# Mutating a minibinder against a PsbP domain

A tyrosine stands out from a β-strand of the target, a PsbP C-terminal domain-containing protein from Marinobacterium. Beside it, a helix offers a patch of hydrophobic side chains, and loops bearing acidic residues border the site. Our binder is a helical miniprotein of 76 residues.

Target sequence: MTVQNVGTRWVANPGNHFQICIPEHWKASGYRDNPGLLIVQSDDTTVTLTISAYARKPDMDVARFADIRLSLVDDNLKPVSERCEEQGVIFQRFEGLAEGESVYSHYVIAVTDISGGYFSFSLVTDADNFERNRAFFLQMLKTAQEISTH

Starting binder: MSRFFIKLYERFKDKMRNGLDDEDILEIEMFLDILKEKFFRLFKRARDESDEEELNKIKAFVDGLYEIIEEFEEER

Backbone model:
Amino acid sequence: MTVQNVGTRWVANPGNHFQICIPEHWKASGYRDNPGLLIVQSDDTTVTLTISAYARKPDMDVARFADIRLSLVDDNLKPVSERCEEQGVIFQRFEGLAEGESVYSHYVIAVTDISGGYFSFSLVTDADNFERNRAFFLQMLKTAQEISTH
Amino acid sequence: MSRFFIKLYERFKDKMRNGLDDEDILEIEMFLDILKEKFFRLFKRARDESDEEELNKIKAFVDGLYEIIEEFEEER
């Protein structure tokens, strides 16, 4: 995957509640049955990112939000890192063959607390690709933000 | 998929007996989003491979999910 010197663009989920800045040639999609999800895929298909957003709750912080999200990771997936916090992104890496899937995969499960809400990310890409492009991926996740409405 | 479903159902069932708090609601919302995304991918794969038996299994699973989604909406 090569992301240096490429333009970027903003894309929104189908429900138009949040947006994220991605490389210009990457594809964004979703489906009408769940307009709260945004799916982003690199043009060479080696990266798939799923994004959702949730309203903040009283008496919950991003660390607790992360606890909850990580408790929902498929039991077939094994942690291959400790939980990390870097640049405002809390994440942990997992590997395995998730139930119903056909390909052993590497997942970065991440959360942020930016722009008035919680964001949840599932980033599927090879471990080597993630580590080589760590700063790029974390900066991209941080761009996720709510779209202002009146 | 069924293992994901049973896990959430057991947590959700216990919580519904005692009343859902804001964390419970968030957890369920996140889980439903995870399931919906997974259904989308599995359905697309079954359709792309023309696997009619798998498509029927996915449709039956979705019907079961709708029953749970309806219970959740009644408790909100």
């Amino acid at each position: 995957m090569t992301v240096q010197n490429v333009g970027t663009r903003w894309v929104a989920n189908p429900g138009n509640h949040f947006q994220i800045c991605i490389p210009e040639h990457w594809k964004a999609s979703g489906y009408r049955d769940n307009p709260g999800l945004l799916i982003v895929q690199s043009d060479d298909t080696t990266v798939t990112l799923t994004i959702s957003a949730y309203a903040r709750k009283p008496d919950m912080d991003v660390a607790r939000f992360a606890d909850i999200r990580l408790s929902l990771v498929d039991d077939n997936l094994k942690p291959v890192s400790e939980r990390c916090e870097e640049q405002g992104v809390i994440f942990q890496r997992f590997e395995g063959l998730a139930e119903g899937e056909s390909v052993y995969s590497h997942y970065v499960i991440a959360v942020t607390d930016i722009s008035g809400g919680y964001f949840s990310f599932s980033l599927v890409t090879d471990a080597d690709n993630f580590e080589r492009n760590r700063a790029f991926f974390l900066q991209m996740l941080k761009t996720a933000q709510e779209i202002s409405t009146h | 998929m069924s293992r994901f479903f049973i896990k959430l159902y057991e947590r959700f069932k216990d919580k519904m007996r005692n009343g859902l708090d804001d964390e419970d609601i968030l957890e369920i919302e996140m889980f439903l989003d995870i399931l919906k995304e997974k259904f989308f991918r599995l359905f697309k794969r079954a359709r792309d491979e023309s696997d009619e038996e798998e498509l029927n299994k996915i449709k039956a699973f979705v019907d079961g999910l709708y029953e749970i989604i309806e219970e959740f909406e009644e408790e909100r």

Every structure and binding effect here is computed rather than measured.

That tyrosine is target Y54. The binder's second helix lies across it and supplies most of the interface, while the first helix reaches target L72 and the loop that follows. Each trial mutates the running best, which is initially the starting binder.

## Trial 1: M1E/M30Y

Imagine a binder that differs from the start only by M1E/M30Y. How would its affinity compare?

Result: Much lower predicted affinity, so the starting design stays.

Binder M1 has no steady target contact, but M30, on helix 2, nestles among target Y54, F65, I68, R69 and L72. The mutant cannot be placed reliably on the target. A rigid, bulky tyrosine may not fit where flexible methionine does, although the two mutations are not tested separately.

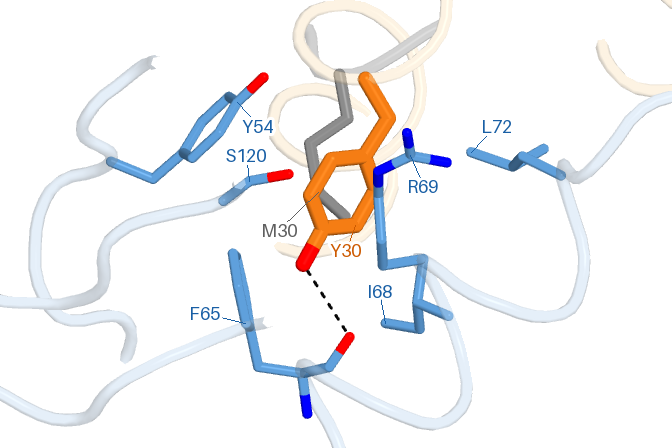
M30Y beside target Y54, F65, I68, R69 and L72, with the old side chain gray, the new one orange and target residues blue. Each close-up shows one of several predicted models, with close polar atoms joined by dashes; only those that persist from model to model count as bonds in the text.

## Trial 2: E27D/I34V

Is this binder improved by E27D/I34V?

Result: It appears not; predicted binding worsens sharply, and the pair is dropped.

Each mutation removes a carbon from a helix 2 side chain. Binder D27 still meets target I68, while V34 keeps target L72 but no longer reaches R69. On helix 1, F4 shifts from target L72, V73 and D74 to E99. The shorter side chains may seat the binder less snugly against the target helix.

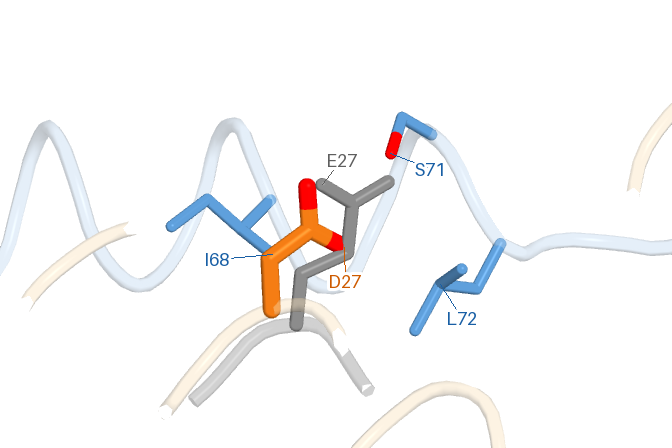
E27D with target I68, S71 and L72.

## Trial 3: R11K/K36H

Say we engineer R11K/K36H into the binder. Gain, loss, or no real change?

Result: A predicted loss, so neither is kept.

On helix 1, R11 grazes target S71 and L72, whereas K11 makes no lasting contact. On helix 2, H36 retains the lysine's packing on target N34, adds a hydrogen bond to it and touches target D33. Elsewhere, binder F4 loses target V73 and binder E37 loses target L37. These mixed changes do not reveal which mutation is costly.

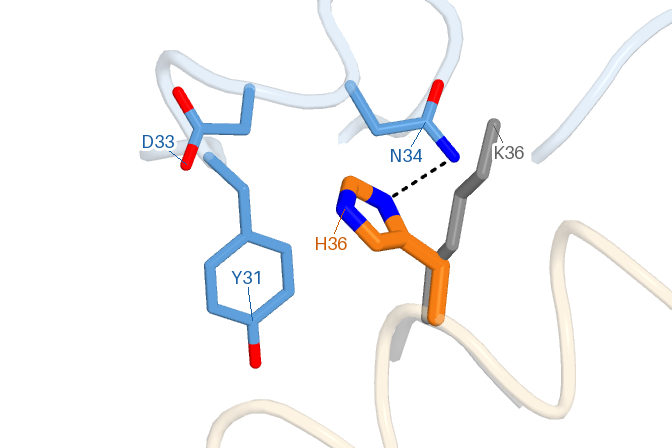
K36H with target Y31, D33 and N34.

## Trial 4: M30K/R45Y

Picture the running best with M30K/R45Y. How would its affinity compare?

Result: Far lower, by prediction, and the running best stands.

No dependable bound arrangement emerges. Lysine would bring a charge into the methionine's largely hydrophobic pocket, beside positive target R69, which is a plausible cause. However, R45Y also removes the arginine that hydrogen-bonds to the backbone of target G100.

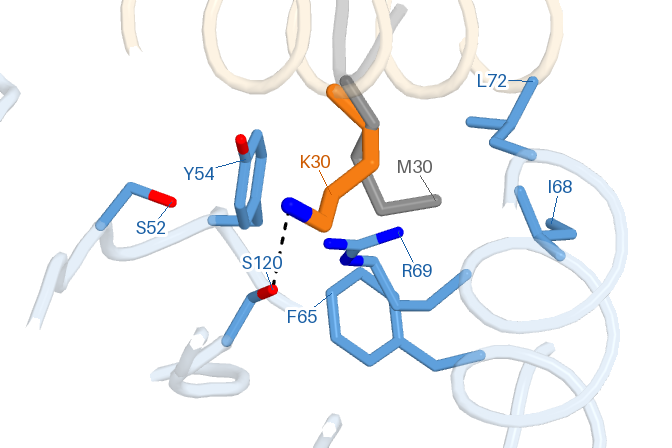
M30K among target Y54, F65, I68, R69 and L72.

## Trial 5: M30V/F31V

Does M30V/F31V improve the binder?

Result: It appears not; predicted binding is about the same, and the pair is not adopted.

Binder V30 reaches only Y54 and L72 in the target pocket, and V31 rests on target L72 as F31 did. Binder L26 and E27 pick up target Y118 and L72 respectively, while helix 1 loses target V73, D74 and D75. Smaller hydrophobic residues seem tolerable here, perhaps because their neighbours compensate.

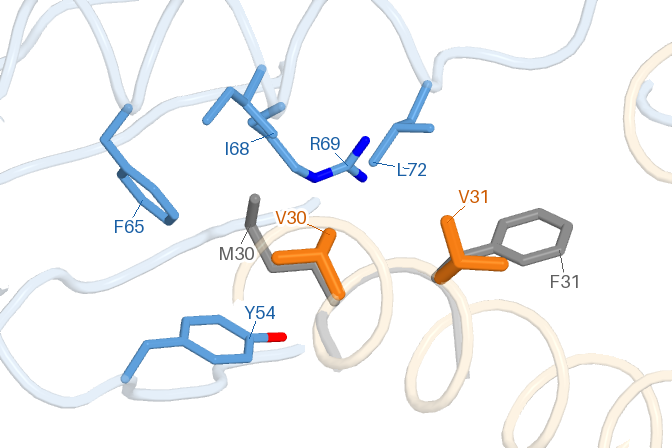
M30V/F31V with target Y54, F65, I68, R69 and L72.

## Trial 6: F31P/F40I

Suppose we introduce F31P/F40I. Gain, loss, or no real change?

Result: A large predicted loss, and both are discarded.

Binder P31 still touches target L72, and I40 still touches target Y31. Binder F4 loses target V73 and D74, but that also happens in trial 5, so contacts explain little. Since valine is tolerated at position 31, suspicion falls on proline, which lacks a backbone amide hydrogen and could distort helix 2.

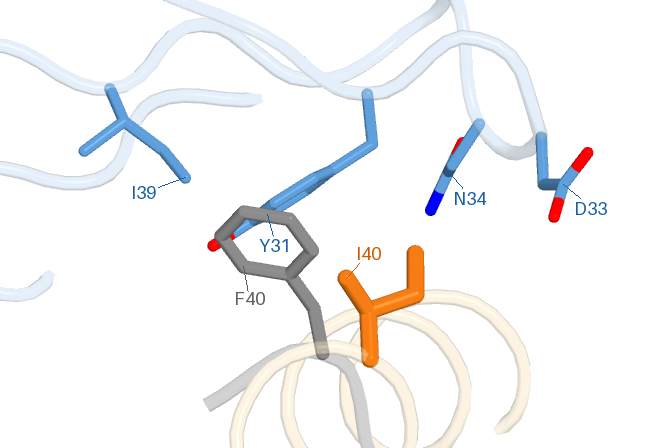
F40I with target Y31, D33, N34 and I39.

## Trial 7: F4Y/K36L

Imagine changing only F4Y/K36L. Where would affinity land?

Result: Roughly unchanged in the prediction, so the running best remains.

Binder Y4 keeps the phenylalanine's contacts with target L72, V73 and D74 and extends to D75. Binder L36 lies against target N34 as lysine did. The salt bridge from binder K38 to target D74 disappears, as does binder L42's contact with target G100. Both mutated positions seem to allow some variety.

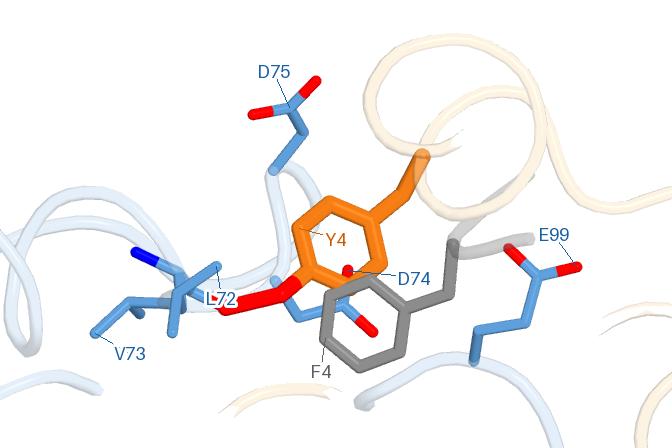
F4Y with target L72, V73, D74, D75 and E99.

## Trial 8: F40V/L42D

Is the binder better with F40V/L42D?

Result: It appears not; modelled binding weakens, and the pair is set aside.

Late in helix 2, F40 leans on target Y31 and L42 on target G100. Their replacements only brush those partners. Valine offers less surface than a phenyl ring, and aspartate is short and prefers water, so reduced packing is a reasonable explanation.

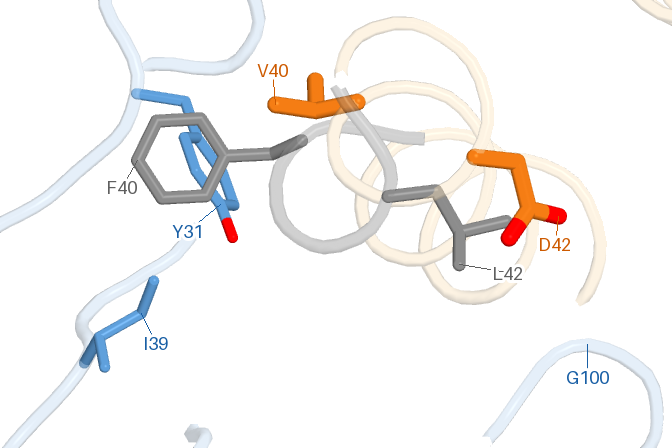
F40V/L42D with target Y31, I39 and G100.

## Trial 9: M30Y/D33H

Say we build in M30Y/D33H. Does binding rise, fall or hold?

Result: It is predicted to fall steeply, and neither mutation survives.

The variant has no trustworthy placement. Binder D33 ordinarily hydrogen-bonds to target N34 and Y54, bonds that histidine may not reproduce. Yet M30Y fares equally badly with a different partner in trial 1, which points toward crowding in the pocket.

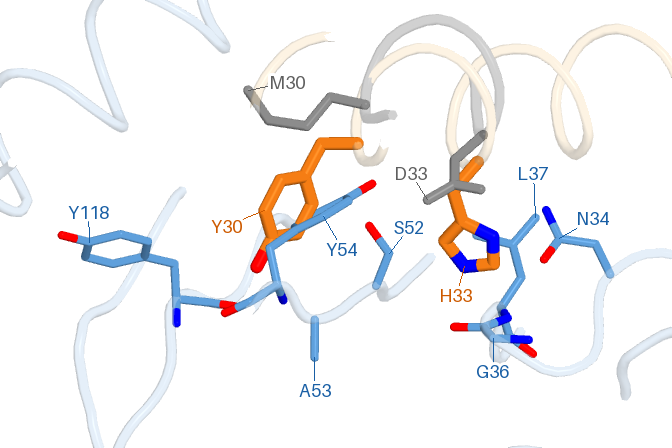
M30Y/D33H laid onto the earlier design's pose, with target N34, L37, S52, Y54 and Y118.

## Trial 10: F40E/R41K

Consider a version carrying F40E/R41K. How would its affinity compare?

Result: Lower computed affinity than the running best, which stays.

Binder K41 preserves the arginine's salt bridge to target E101. Binder E40 still lies on target Y31, but it brings a negative charge close to target D33. Repulsion and the loss of aromatic surface could both contribute.

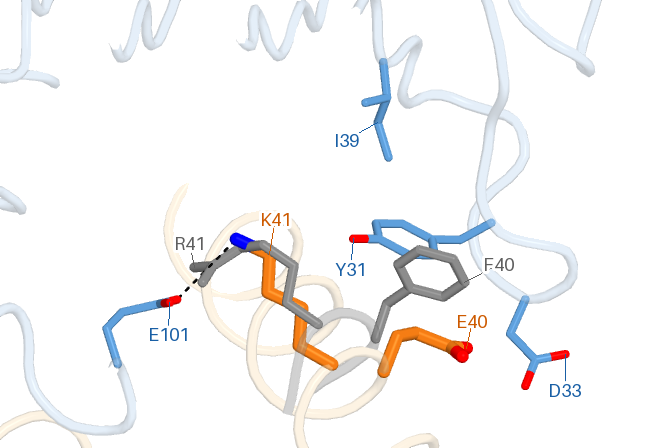
F40E/R41K with target Y31, D33, I39 and E101.

## Trial 11: E23K/D33E

Is this binder improved by E23K/D33E?

Result: It appears not; predicted binding worsens, so we keep neither.

Early in helix 2, K23 still touches target M60 and I68 but forfeits the glutamate's salt bridge to target R64. Binder E33 keeps the hydrogen bond to target N34, loses target L37, and packs against target Y54 without bonding to it. Either the reversed charge or the longer acid could spoil the polar fit.

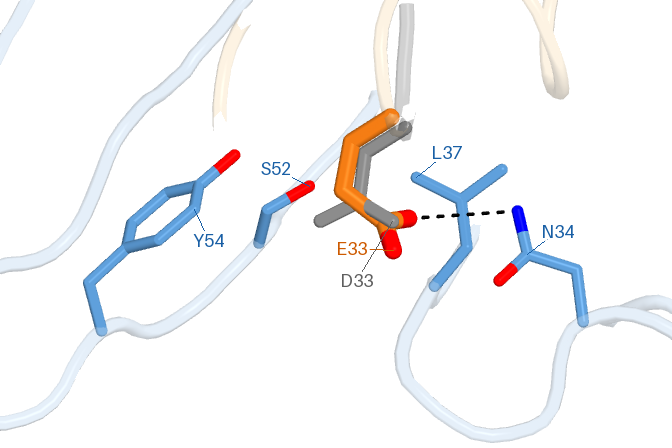
D33E with target N34, L37, S52 and Y54.

## Trial 12: R3K/K38Q

Suppose we make R3K/K38Q. Gain, loss, or no real change?

Result: A computed loss, and the running best holds.

On helix 1, K3 gives up the arginine's hydrogen bond to target N76. On helix 2, neutral Q38 loses the salt bridge to target D74 and the hydrogen bond to the backbone of target E99. That bridge also vanishes in trial 7 without a net penalty, so the combined loss of polar contacts is the likelier cause.

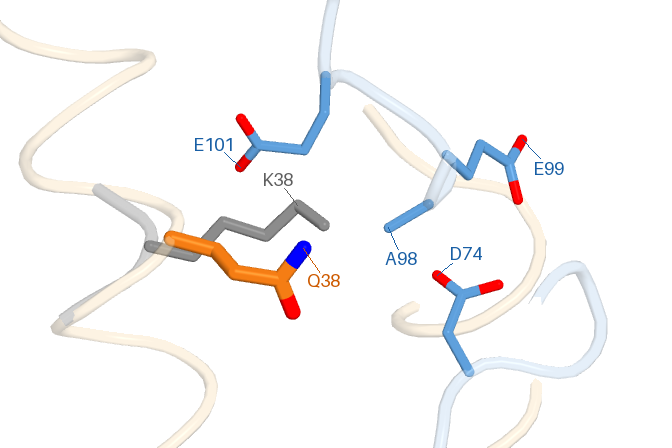
K38Q with target D74, A98, E99 and E101.

## Trial 13: F5Y/M30L

Imagine the running best with F5Y/M30L. How would its affinity compare?

Result: Higher predicted affinity, and this becomes the running best.

Binder L30 keeps target Y54, F65, R69 and L72, giving up I68. On helix 1, Y5 skims target L72 and D74, where F5 had no steady contact. Binder E37 moves from target L37 to T50, and the salt bridges to target D74 and D75 lapse. Leucine may fill the pocket with less flexibility to lose than methionine, but the credit belongs to the pair.

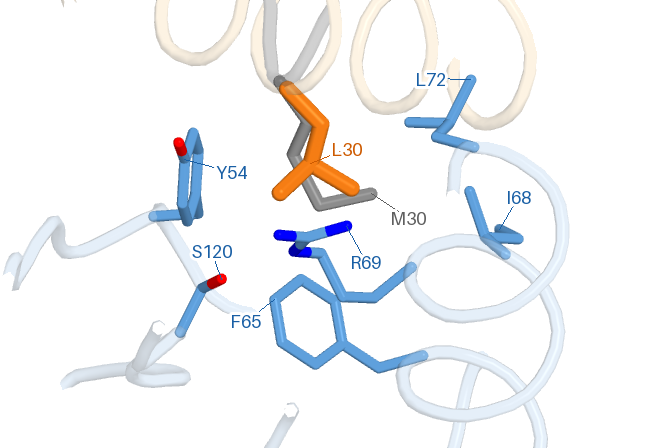
M30L among target Y54, F65, I68, R69 and L72.

## Trial 14: E23D/K36H

Does adding E23D/K36H improve the binder?

Result: It appears so; predicted binding strengthens, and both join F5Y/M30L in the running best.

Binder D23 sheds the glutamate's packing but retains the salt bridge to target R64. Where K36 met only target N34, H36 hydrogen-bonds to it, packs against target Y31 and L37 as well, and makes a backbone hydrogen bond with Y31. Binder S2 now bonds to target D74, and binder Y5 to the backbone of target L72 and D74. Because K36H is part of a losing pair in trial 3, any benefit from it seems to depend on the accompanying mutations.

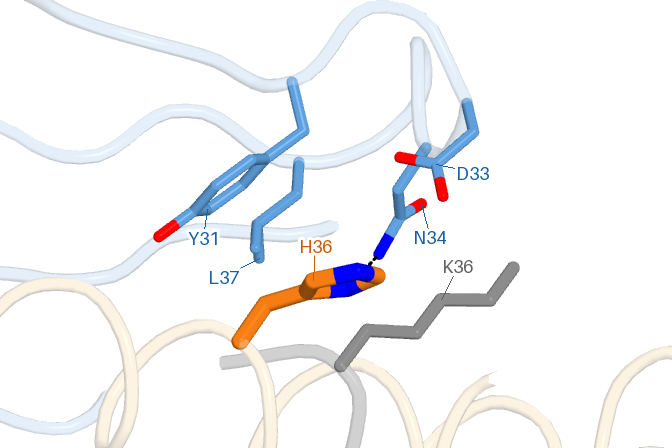
K36H with target Y31, D33, N34 and L37.

## Trial 15: R3K/E27A

Say we engineer in R3K/E27A. Gain, loss, or no real change?

Result: A predicted loss, so the pair is left behind.

In the running best, R3 makes a backbone hydrogen bond with target E99, and E27 rests on target I68. Binder K3 and A27 hardly reach those partners, and Y5 loses its bonds to the target backbone. Both positions also figure in earlier losses, which suggests that their original side chains are useful, though neither is tested alone.

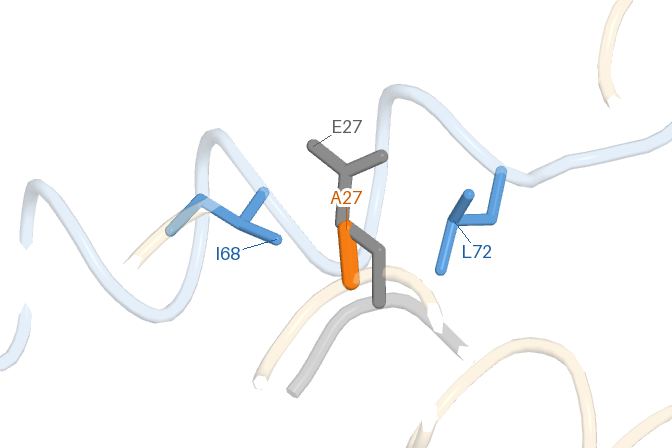
E27A with target I68 and L72.

## Trial 16: S2A/K15A

Picture a version that differs only by S2A/K15A. How would its affinity compare?

Result: Much lower modelled affinity, and the running best is unchanged.

Binder position 15 has no steady target contact either way. Binder S2, just before helix 1, hydrogen-bonds to target D74 and touches target E99. Alanine does neither, and binder Y5 loses its hydrogen bonds too. The serine hydroxyl may organize this corner of the interface, although an indirect effect of K15A remains possible.

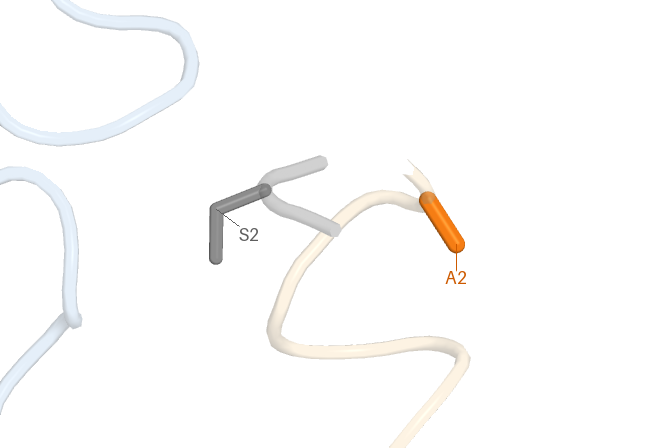
S2A, with the old binder laid onto the new pose and no target residue near enough to draw.

## Trial 17: F4I/L30Y

Is this binder improved by F4I/L30Y?

Result: It appears not; predicted binding worsens greatly, and the pair is rejected.

In the running best, F4 spans target L72 through D75, and L30 occupies the pocket beside target Y54. The mutant finds no convincing position on the target. F4I may contribute, but every variant with tyrosine at position 30 ends this way, suggesting that the ring is too large.

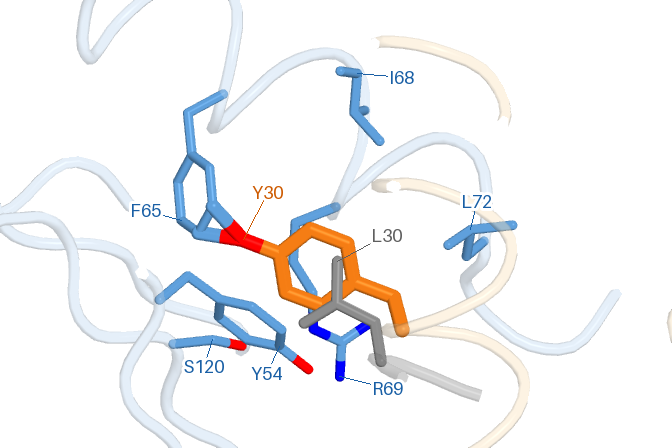
L30Y among target Y54, F65, I68, R69 and L72.

## The overall best: F5Y/E23D/M30L/K36H

The design from trial 14 is the overall best. It is predicted to bind far better than the start, with a confidently modelled interface.

Final binder: MSRFYIKLYERFKDKMRNGLDDDDILEIELFLDILHEKFFRLFKRARDESDEEELNKIKAFVDGLYEIIEEFEEER

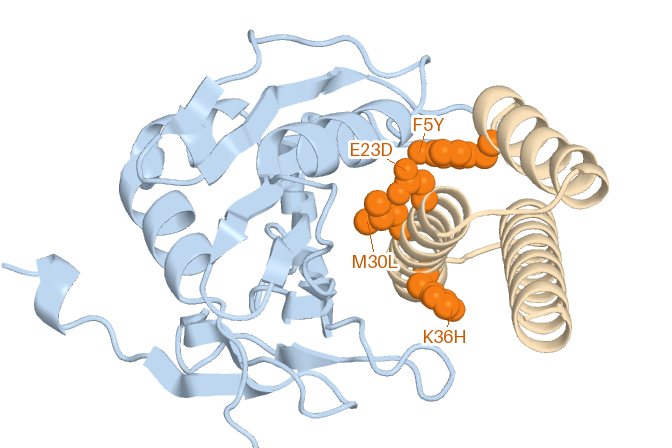
The final complex, with the target pale blue, the binder pale orange and side chains that differ from the start as orange spheres.

## What does this target want?

Since all mutations come in pairs, preferences at single positions are inferences. Most clearly, the predictions favor a medium-sized aliphatic residue at binder position 30, facing target Y54, F65, R69 and L72. Leucine features in the best design, and methionine and valine are tolerated. Binder L26, E27 and I34 extend the packing around it.

Along helix 2, the predictions favor an acid at position 23 for target R64, aspartate at 33 for target N34, S52 and Y54, and phenylalanine at 40, which ends up against target I39, Q41 and T48. Histidine at 36 suits target Y31 and N34 in the final context, and basic residues at 38 and 41 pair with target E101. At the binder's N-terminus, the favored set is S2, R3, an aromatic residue at 4 and Y5, which together engage the target loops around D74 and E99.

The predictions argue against tyrosine or lysine at position 30, proline within helix 2, and smaller or acidic residues at 40. They also counsel caution in shortening positions 27 and 34, reversing the charge at 23, or removing the hydroxyl at 2.